Antibody substitutions against an XRE family regulator

The target was a DNA-binding XRE family transcriptional regulator from Eubacteriales, possibly just one domain of it: MDKININYVEIGNRIRTAREAQGLTQEEASEKCDITTAFYGNIERGDRKMSVETLFKISIGLGVSADTLLFGKVSQKSEEALRLLLGIQGKVDEKQFEKYLLIIKNIATIIERL

The starting antibody Fv, numbered sequentially along its heavy (H:) and light (L:) chains, was: VH: QITLKESGPTLVKPTQTLTLTCTFSGFSLSRRVMNFSWIRQPPGKALEWLASIWSNDKKFNNPSLKSRLTVTKDTSKNQVVLTMTNMDPVDTATYYCARLLPYPYGGLTFRVWGQGTLVTVSS VL: DIQMTQSPSSLSTSVGDRVTITCRASQGISNWLAWYQQKPGKAPKLLIYAAFLLRSGVASRFSGSGSGTDFTFTISSLQPEDVATYFCQQSVGGIATFGQGTKLEIK

Computed backbone of the complex, before any changes:
Amino acid sequence: MDKININYVEIGNRIRTAREAQGLTQEEASEKCDITTAFYGNIERGDRKMSVETLFKISIGLGVSADTLLFGKVSQKSEEALRLLLGIQGKVDEKQFEKYLLIIKNIATIIERL
Amino acid sequence: QITLKESGPTLVKPTQTLTLTCTFSGFSLSRRVMNFSWIRQPPGKALEWLASIWSNDKKFNNPSLKSRLTVTKDTSKNQVVLTMTNMDPVDTATYYCARLLPYPYGGLTFRVWGQGTLVTVSS
Amino acid sequence: DIQMTQSPSSLSTSVGDRVTITCRASQGISNWLAWYQQKPGKAPKLLIYAAFLLRSGVASRFSGSGSGTDFTFTISSLQPEDVATYFCQQSVGGIATFGQGTKLEIK
Repeated sequence: MDKININYVEIGNRIRTAREAQGLTQEEASEKCDITTAFYGNIERGDRKMSVETLFKISIGLGVSADTLLFGKVSQKSEEALRLLLGIQGKVDEKQFEKYLLIIKNIATIIERL
Repeated sequence: QITLKESGPTLVKPTQTLTLTCTFSGFSLSRRVMNFSWIRQPPGKALEWLASIWSNDKKFNNPSLKSRLTVTKDTSKNQVVLTMTNMDPVDTATYYCARLLPYPYGGLTFRVWGQGTLVTVSS
Repeated sequence: DIQMTQSPSSLSTSVGDRVTITCRASQGISNWLAWYQQKPGKAPKLLIYAAFLLRSGVASRFSGSGSGTDFTFTISSLQPEDVATYFCQQSVGGIATFGQGTKLEIK
């Protein structure tokens, strides 16, 4: 595979599914995710590429792992997904990448302790 | 936008019970996964978390005050109520209600704050 | 209980200067740390959560870093409107604990 192509429509669909499972409107979900409602709506439709920071905000706000948002129910690709996001974005340096990995791991750890 | 307003007495006597009401506007509690807390701040001192109530009615009280605190909510009135027994002059503080940022399993990051209400406990 | 210790307790510096405030937890709290700004007579305002996530609408001169027990809050270029008291807060296990605060003043 010579190119990596992120399917933002599929990610947006998983985000919408998580919102609907909680019975939330887009306005309610965007408030929980700490982003504007217009931006949230664009993300659900796959109309906007999101930053890694925005992905983490959505993961925290909806209580769904970033791994699930990126890949559905498959966790073994989480490191490859983060590498993909790093490769196509200009906003995240190696130090920020490590911080985002720590957030993903910490969310998973909290979930496991239940 | 969600707004919060604290109401209740501004002056209570030692040993009395304080009841404070937080009224929400912008969204209905019955339709939302919303979590709320009470926090106080004595004049010139640090913030102290008092109690929280989750959308599923799960409740958490500050262990140092646990027997004195009761938190309830009334989704039909968009209200959260704090009751604090046996008030003492050291409890003089500004009392805030706040909406929590919704972390799984007990995240207590306070995204939206009311303006606060000063409660003075004095003879 | 997890205790939060802030340093310094007060700070006086000039407009345009870089401001650094630290917060130390008595035990590991991963990334579950928030920073608040409180102006006199006002309720606190959330600036940063999860150690480094900037709340929507907060100026980009504010930032946070750290994990585990040691955390840093930074104002890259101090503005006059940044005069306030700043608090850290941990949010793990359904219990909140605040730092004692750092009062920031301009010379």

Every structure and outcome here came from computational prediction, and nothing was measured in a lab.

The first design put tyrosine in place of L:Trp32, which rested against target Ile110, and leucine in place of L:Val92, which had no consistent contact. When both were applied, binding was predicted to weaken. The antibody could not be placed reliably, so the cause stayed unclear, and the start remained the running best.

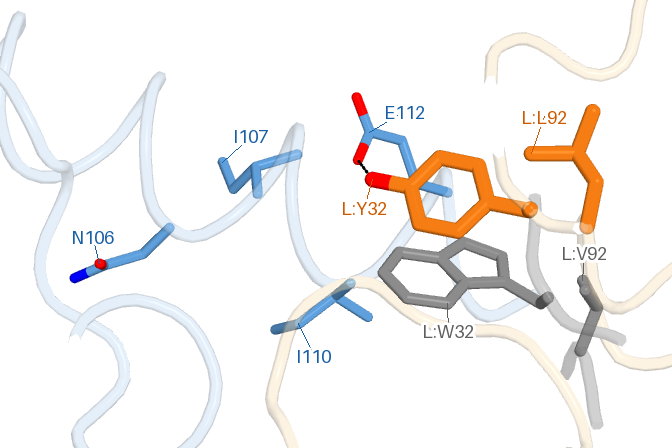
Tyrosine for L:Trp32 and leucine for L:Val92, with old side chains gray, new ones orange, and target Asn106, Ile107, Ile110 and Glu112 blue. These views use one predicted model apiece and draw its polar contacts as dashes; the description keeps to bonds found in a majority of the models.

Next came isoleucine in place of L:Tyr49, which hydrogen-bonded to target Asp34 and touched Lys57, and valine in place of L:Phe52, which met target Ile103. Taken together, they appeared to disfavor modelled binding. No dependable arrangement emerged, though smaller side chains may have covered less surface than the rings.

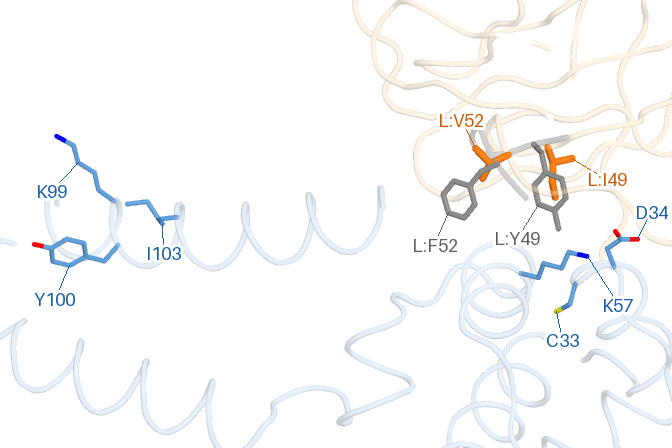
Isoleucine for L:Tyr49 and valine for L:Phe52, with target Asp34, Lys57 and Ile103.

Tryptophan in place of that same L:Tyr49 was then paired with glutamate in place of H:Arg111, which formed a salt bridge to target Glu31. In this variant, the predicted hold was weaker. Its contacts were uncertain, but either a bulkier ring or an acid facing target Glu31 and Asp34 could have hurt.

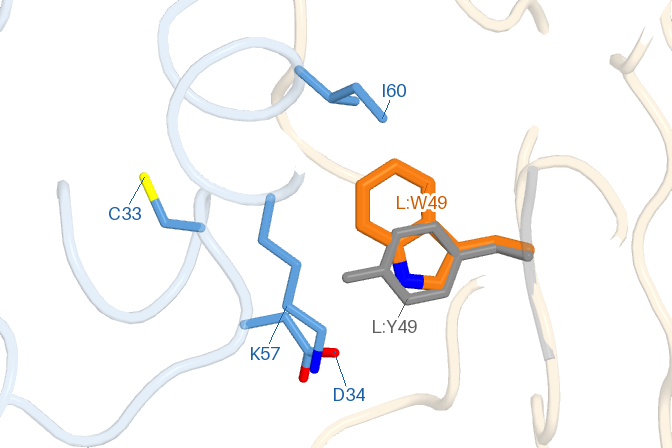
Tryptophan for L:Tyr49, overlaid on the earlier pose, with target Asp34, Lys57 and Ile60.

Another design had phenylalanine in place of H:Val33, which grazed target Gln22, Leu24 and Lys32, and leucine in place of H:Tyr103, which lay against target Ile60. Here the substitutions raised predicted binding, and this became the running best. The antibody shifted, giving up contacts with target Ile110. The leucine still met Ile60, while the new ring settled against target Leu24, Glu28 and Lys32. Even charged residues offer a ring their hydrocarbon stems, which may have helped, though neither substitution was tried alone.

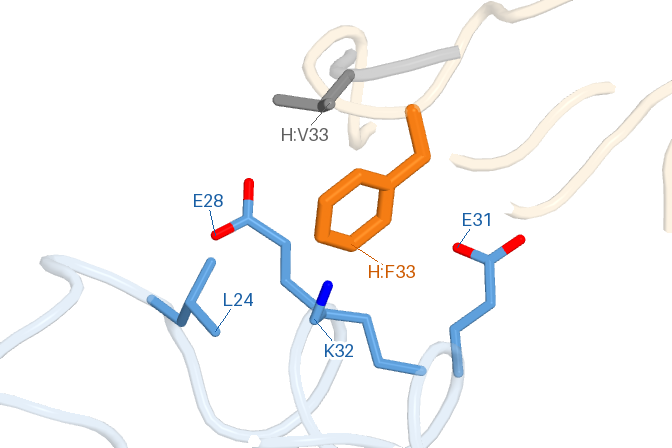
Phenylalanine for H:Val33, overlaid in the new pose, with target Leu24, Glu28 and Lys32.

Glutamine then went in place of both that H:Phe33 and H:Arg111, which now hydrogen-bonded to the target backbone at Glu31 and Lys32. Computed binding, given these substitutions, dropped. The complex was too uncertain to read, but losing the ring's packing was a plausible cause.

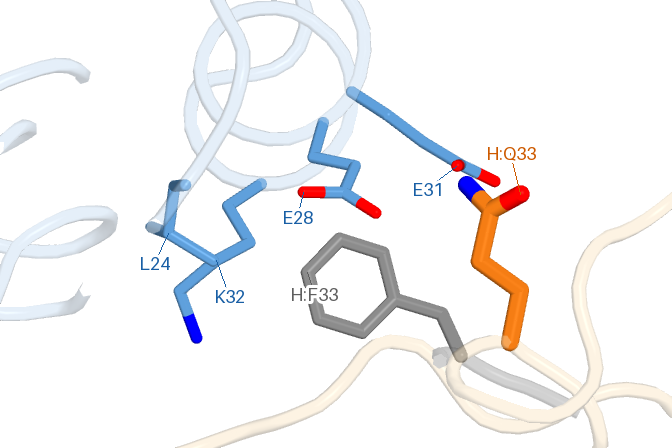
Glutamine for H:Phe33, overlaid on the earlier pose, with target Leu24, Glu28 and Lys32.

The next design put glycine in place of H:Arg99, a salt-bridge partner of target Glu31, and phenylalanine in place of H:Tyr105, which brushed target Gly63. When these were applied, the interaction was expected to weaken. No trustworthy placement resulted, although glycine would both remove the charge pair and make the loop more flexible.

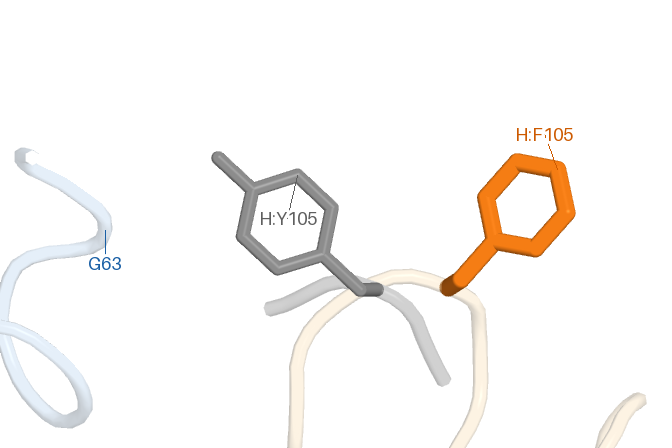
Phenylalanine for H:Tyr105, overlaid on the earlier pose, with target Gly63.

Then came isoleucine in place of the lightly engaged H:Tyr105. Taken on its own, it appeared neutral for predicted binding and was not kept. The isoleucine only skimmed target Leu114, and gains and losses elsewhere may have balanced. This side chain seemed to contribute little in that pose.

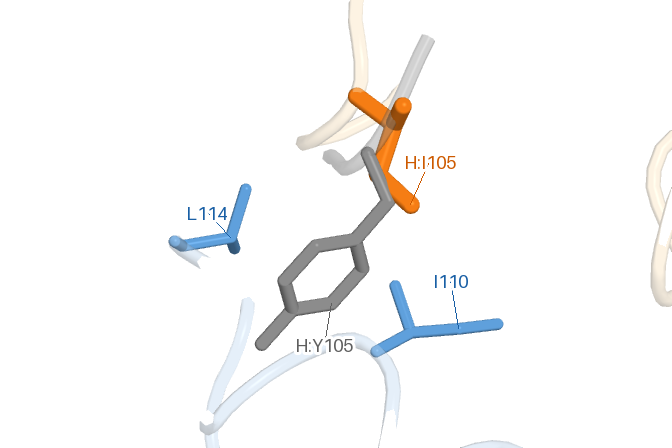
Isoleucine for H:Tyr105, overlaid in the new pose, with target Ile110 and Leu114.

On the light chain, asparagine went in place of L:Tyr49, which leaned on target Asp34 and Lys57, and glycine in place of L:Ser56, whose backbone hydrogen-bonded to Asp34. In this variant, the modelled hold was far weaker. Its geometry was unresolved. Glycine can still make backbone bonds, so I suspect the missing ring, but added flexibility could also have mattered.

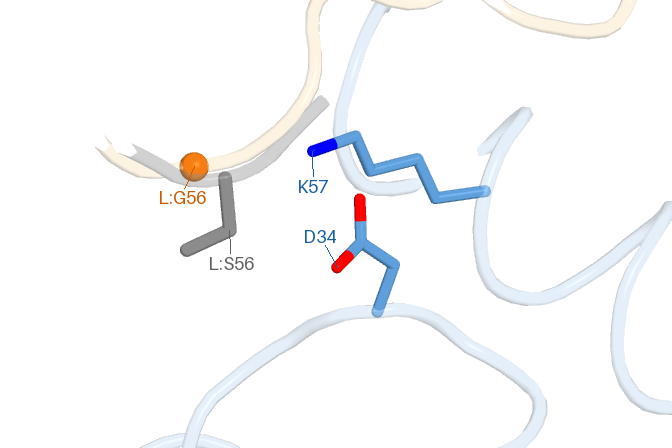
Glycine for L:Ser56, overlaid on the earlier pose, with target Asp34 and Lys57.

Next was serine in place of H:Pro104, which sat against target Ile60 and Gly63. Here the substitution raised predicted binding greatly, giving a new running best. The serine hydrogen-bonded to target Lys32, touched Leu62, and made backbone-to-backbone hydrogen bonds with Ile60 and Gly61. Proline has neither a backbone NH nor a hydroxyl, so serine probably supplied donors for the carbonyls exposed at the end of this target helix.

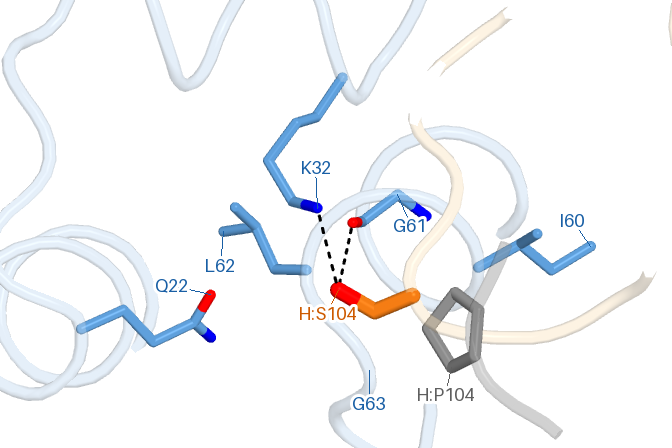
Serine for H:Pro104, with target Lys32, Ile60, Gly61 and Leu62.

Glutamate then went in place of H:Phe33, which still covered target Leu24, Glu28 and Lys32. Predicted binding, given this substitution, dropped sharply. The antibody moved and the glutamate found no lasting partner, probably because it lacked the ring's broad face and was repelled by target Glu28 and Glu31.

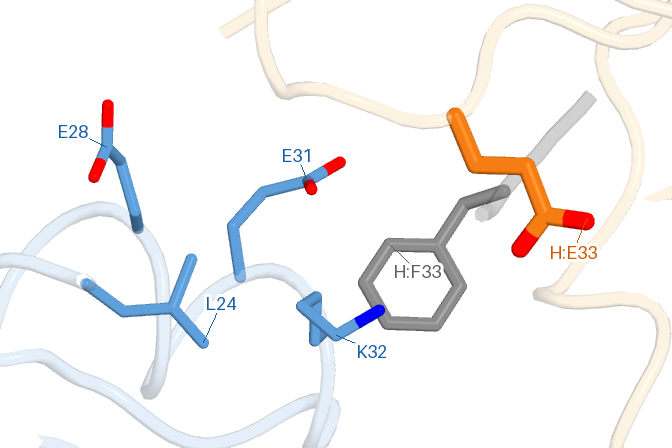
Glutamate for H:Phe33, with target Leu24, Glu28, Glu31 and Lys32.

Histidine in place of that same H:Phe33 came with isoleucine in place of H:Tyr105, which now contacted target Ile60 and Gly63. When both were applied, binding was predicted to weaken. Isoleucine preserved the tyrosine's contacts, including a backbone hydrogen bond, whereas histidine reached only target Lys32. That made the smaller, more polar ring the likelier cause.

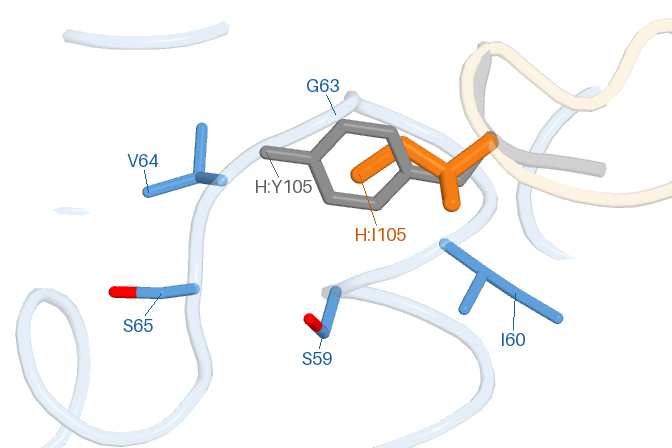
Isoleucine for H:Tyr105, with target Ser59, Ile60, Gly63 and Val64.

Another design put leucine in place of H:Arg99, still paired with target Glu31, and phenylalanine in place of H:Leu103, which touched target Ile60. Taken together, they appeared to disfavor computed binding strongly. No clear structure emerged to distinguish a lost salt bridge from possible crowding near Ile60.

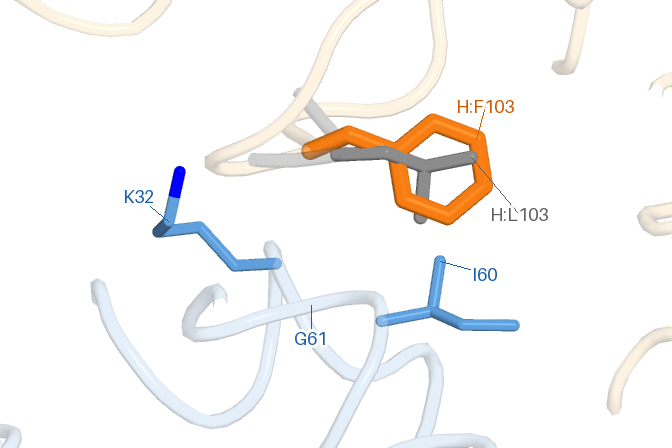
Phenylalanine for H:Leu103, overlaid on the earlier pose, with target Lys32, Ile60 and Gly61.

Then aspartate went in place of H:Ser104, the hydrogen-bonding partner of target Lys32, Ile60 and Gly61. In this variant, the predicted hold was much weaker. Aspartate formed a salt bridge with Lys32, but the antibody shifted and the backbone bonds to Ile60 and Gly61 disappeared. A carboxylate cannot donate hydrogen bonds, so it presumably suited those carbonyls poorly.

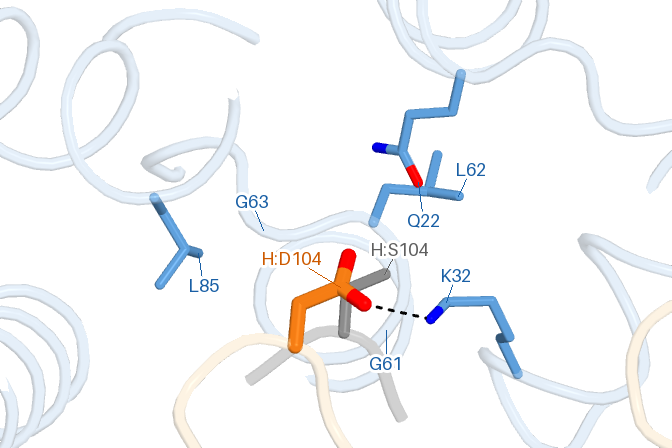
Aspartate for H:Ser104, overlaid in the new pose, with target Lys32, Gly61 and Leu62.

Methionine in place of H:Leu101, which touched target Asp34, came with lysine in place of L:Arg55, which only grazed target Asp34 and Lys57. Here the pair raised modelled binding and joined the running best. Methionine kept the contact with Asp34, while lysine lay against it and formed a salt bridge. H:Arg111 switched its own bridge from Asp34 to target Glu31. Better charge pairing may explain the gain, though the substitutions were not separated.

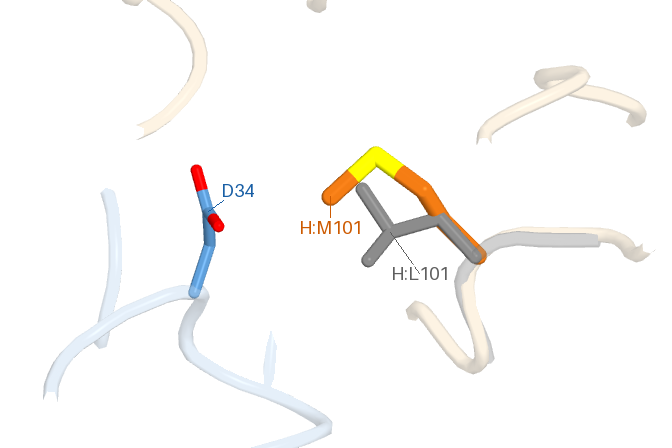
Methionine for H:Leu101, overlaid in the new pose, with target Asp34.

Leucine next went in place of both H:Trp54, which had no persistent target contact, and H:Pro102, which nestled against target Glu31 and Lys32. Predicted binding, given these substitutions, fell steeply. H:Leu54 stayed unengaged, H:Leu102 kept only a backbone bond to Lys32, and H:Ser104 lost its backbone pairing with target Gly61. The proline may have shaped the loop, or the tryptophan may have supported the site indirectly.

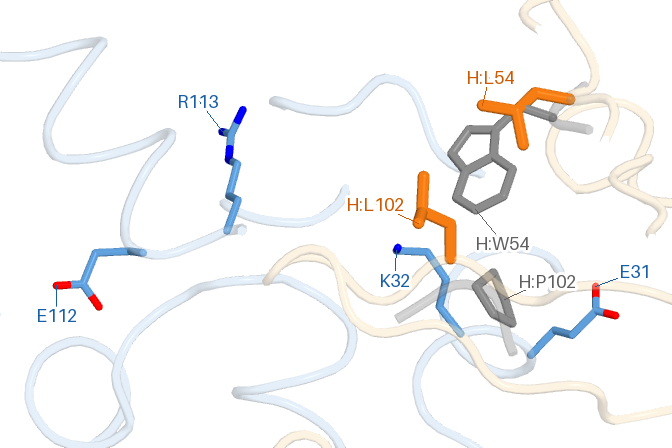
Leucines for H:Pro102 and H:Trp54, with target Glu31, Lys32, Glu112 and Arg113.

Histidine then went in place of H:Arg111, bridged to target Glu31, and leucine in place of L:Trp32, now against target Ile60. When both were applied, binding was expected to stay about level, and the running best stood. Neither new residue held a contact, but H:Arg31 picked up Glu31, and L:Tyr49 and L:Ser56 gained hydrogen bonds to target Asp34, perhaps compensating.

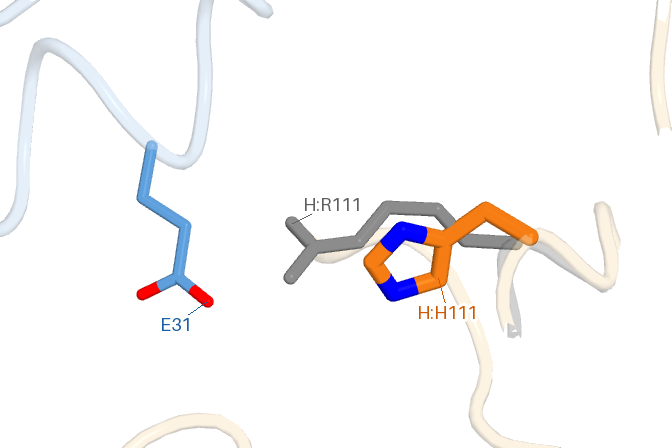
Histidine for H:Arg111, with target Glu31.

Histidine in place of H:Phe33, which now lay across target Glu28, Glu31 and Lys32, was combined with arginine in place of L:Lys55, the partner of target Asp34. Taken as a pair, they appeared to disfavor predicted binding heavily. Histidine again met only Lys32, and arginine scarcely reached Asp34, suggesting losses in both packing and charge pairing.

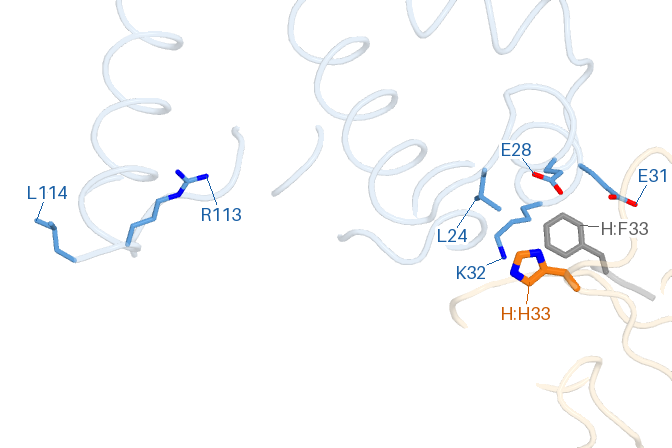
Histidine for H:Phe33, with target Leu24, Glu28, Glu31 and Lys32.

The best design overall carried H:Phe33, H:Met101, H:Leu103, H:Ser104 and L:Lys55. It was predicted to bind far better than the start, with moderate confidence in its interface: VH: QITLKESGPTLVKPTQTLTLTCTFSGFSLSRRFMNFSWIRQPPGKALEWLASIWSNDKKFNNPSLKSRLTVTKDTSKNQVVLTMTNMDPVDTATYYCARLMPLSYGGLTFRVWGQGTLVTVSS VL: DIQMTQSPSSLSTSVGDRVTITCRASQGISNWLAWYQQKPGKAPKLLIYAAFLLKSGVASRFSGSGSGTDFTFTISSLQPEDVATYFCQQSVGGIATFGQGTKLEIK

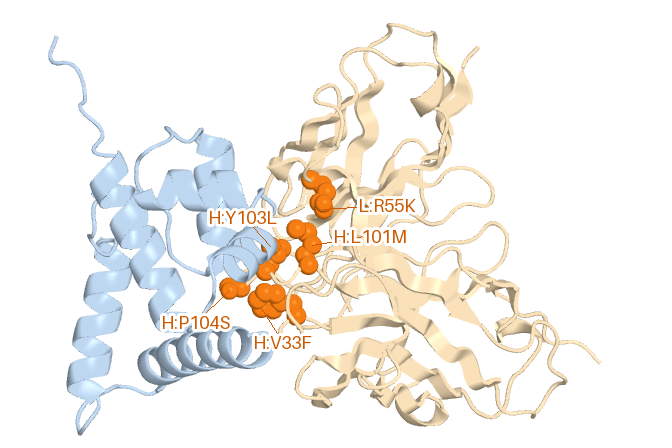
The final complex, with the target pale blue, the antibody pale orange and the substituted side chains as orange spheres.

So what did this target want? The predictions most clearly favored a small hydrogen-bond donor, H:Ser104, at the helix end around target Ile60 and Gly61, where proline and aspartate fared much worse. They also favored a nonpolar ring, H:Phe33, across target Glu28, Glu31 and Lys32, and argued against acidic or polar replacements.

Paired substitutions gave less direct support for positive charges facing the target's acids, with H:Arg99 at Glu31 and L:Lys55 at Asp34, where H:Met101 also sat. They likewise favored keeping L:Tyr49 against target Asp34 and Lys57, the rigid H:Pro102 against Lys32, and the aliphatic H:Leu103 against Ile60. H:Tyr105, H:Arg111 and L:Trp32 seemed more forgiving in some settings. Above all, the predictions favored preserving the heavy loop's backbone hydrogen bonds, since a new salt bridge did not appear to make up for losing them.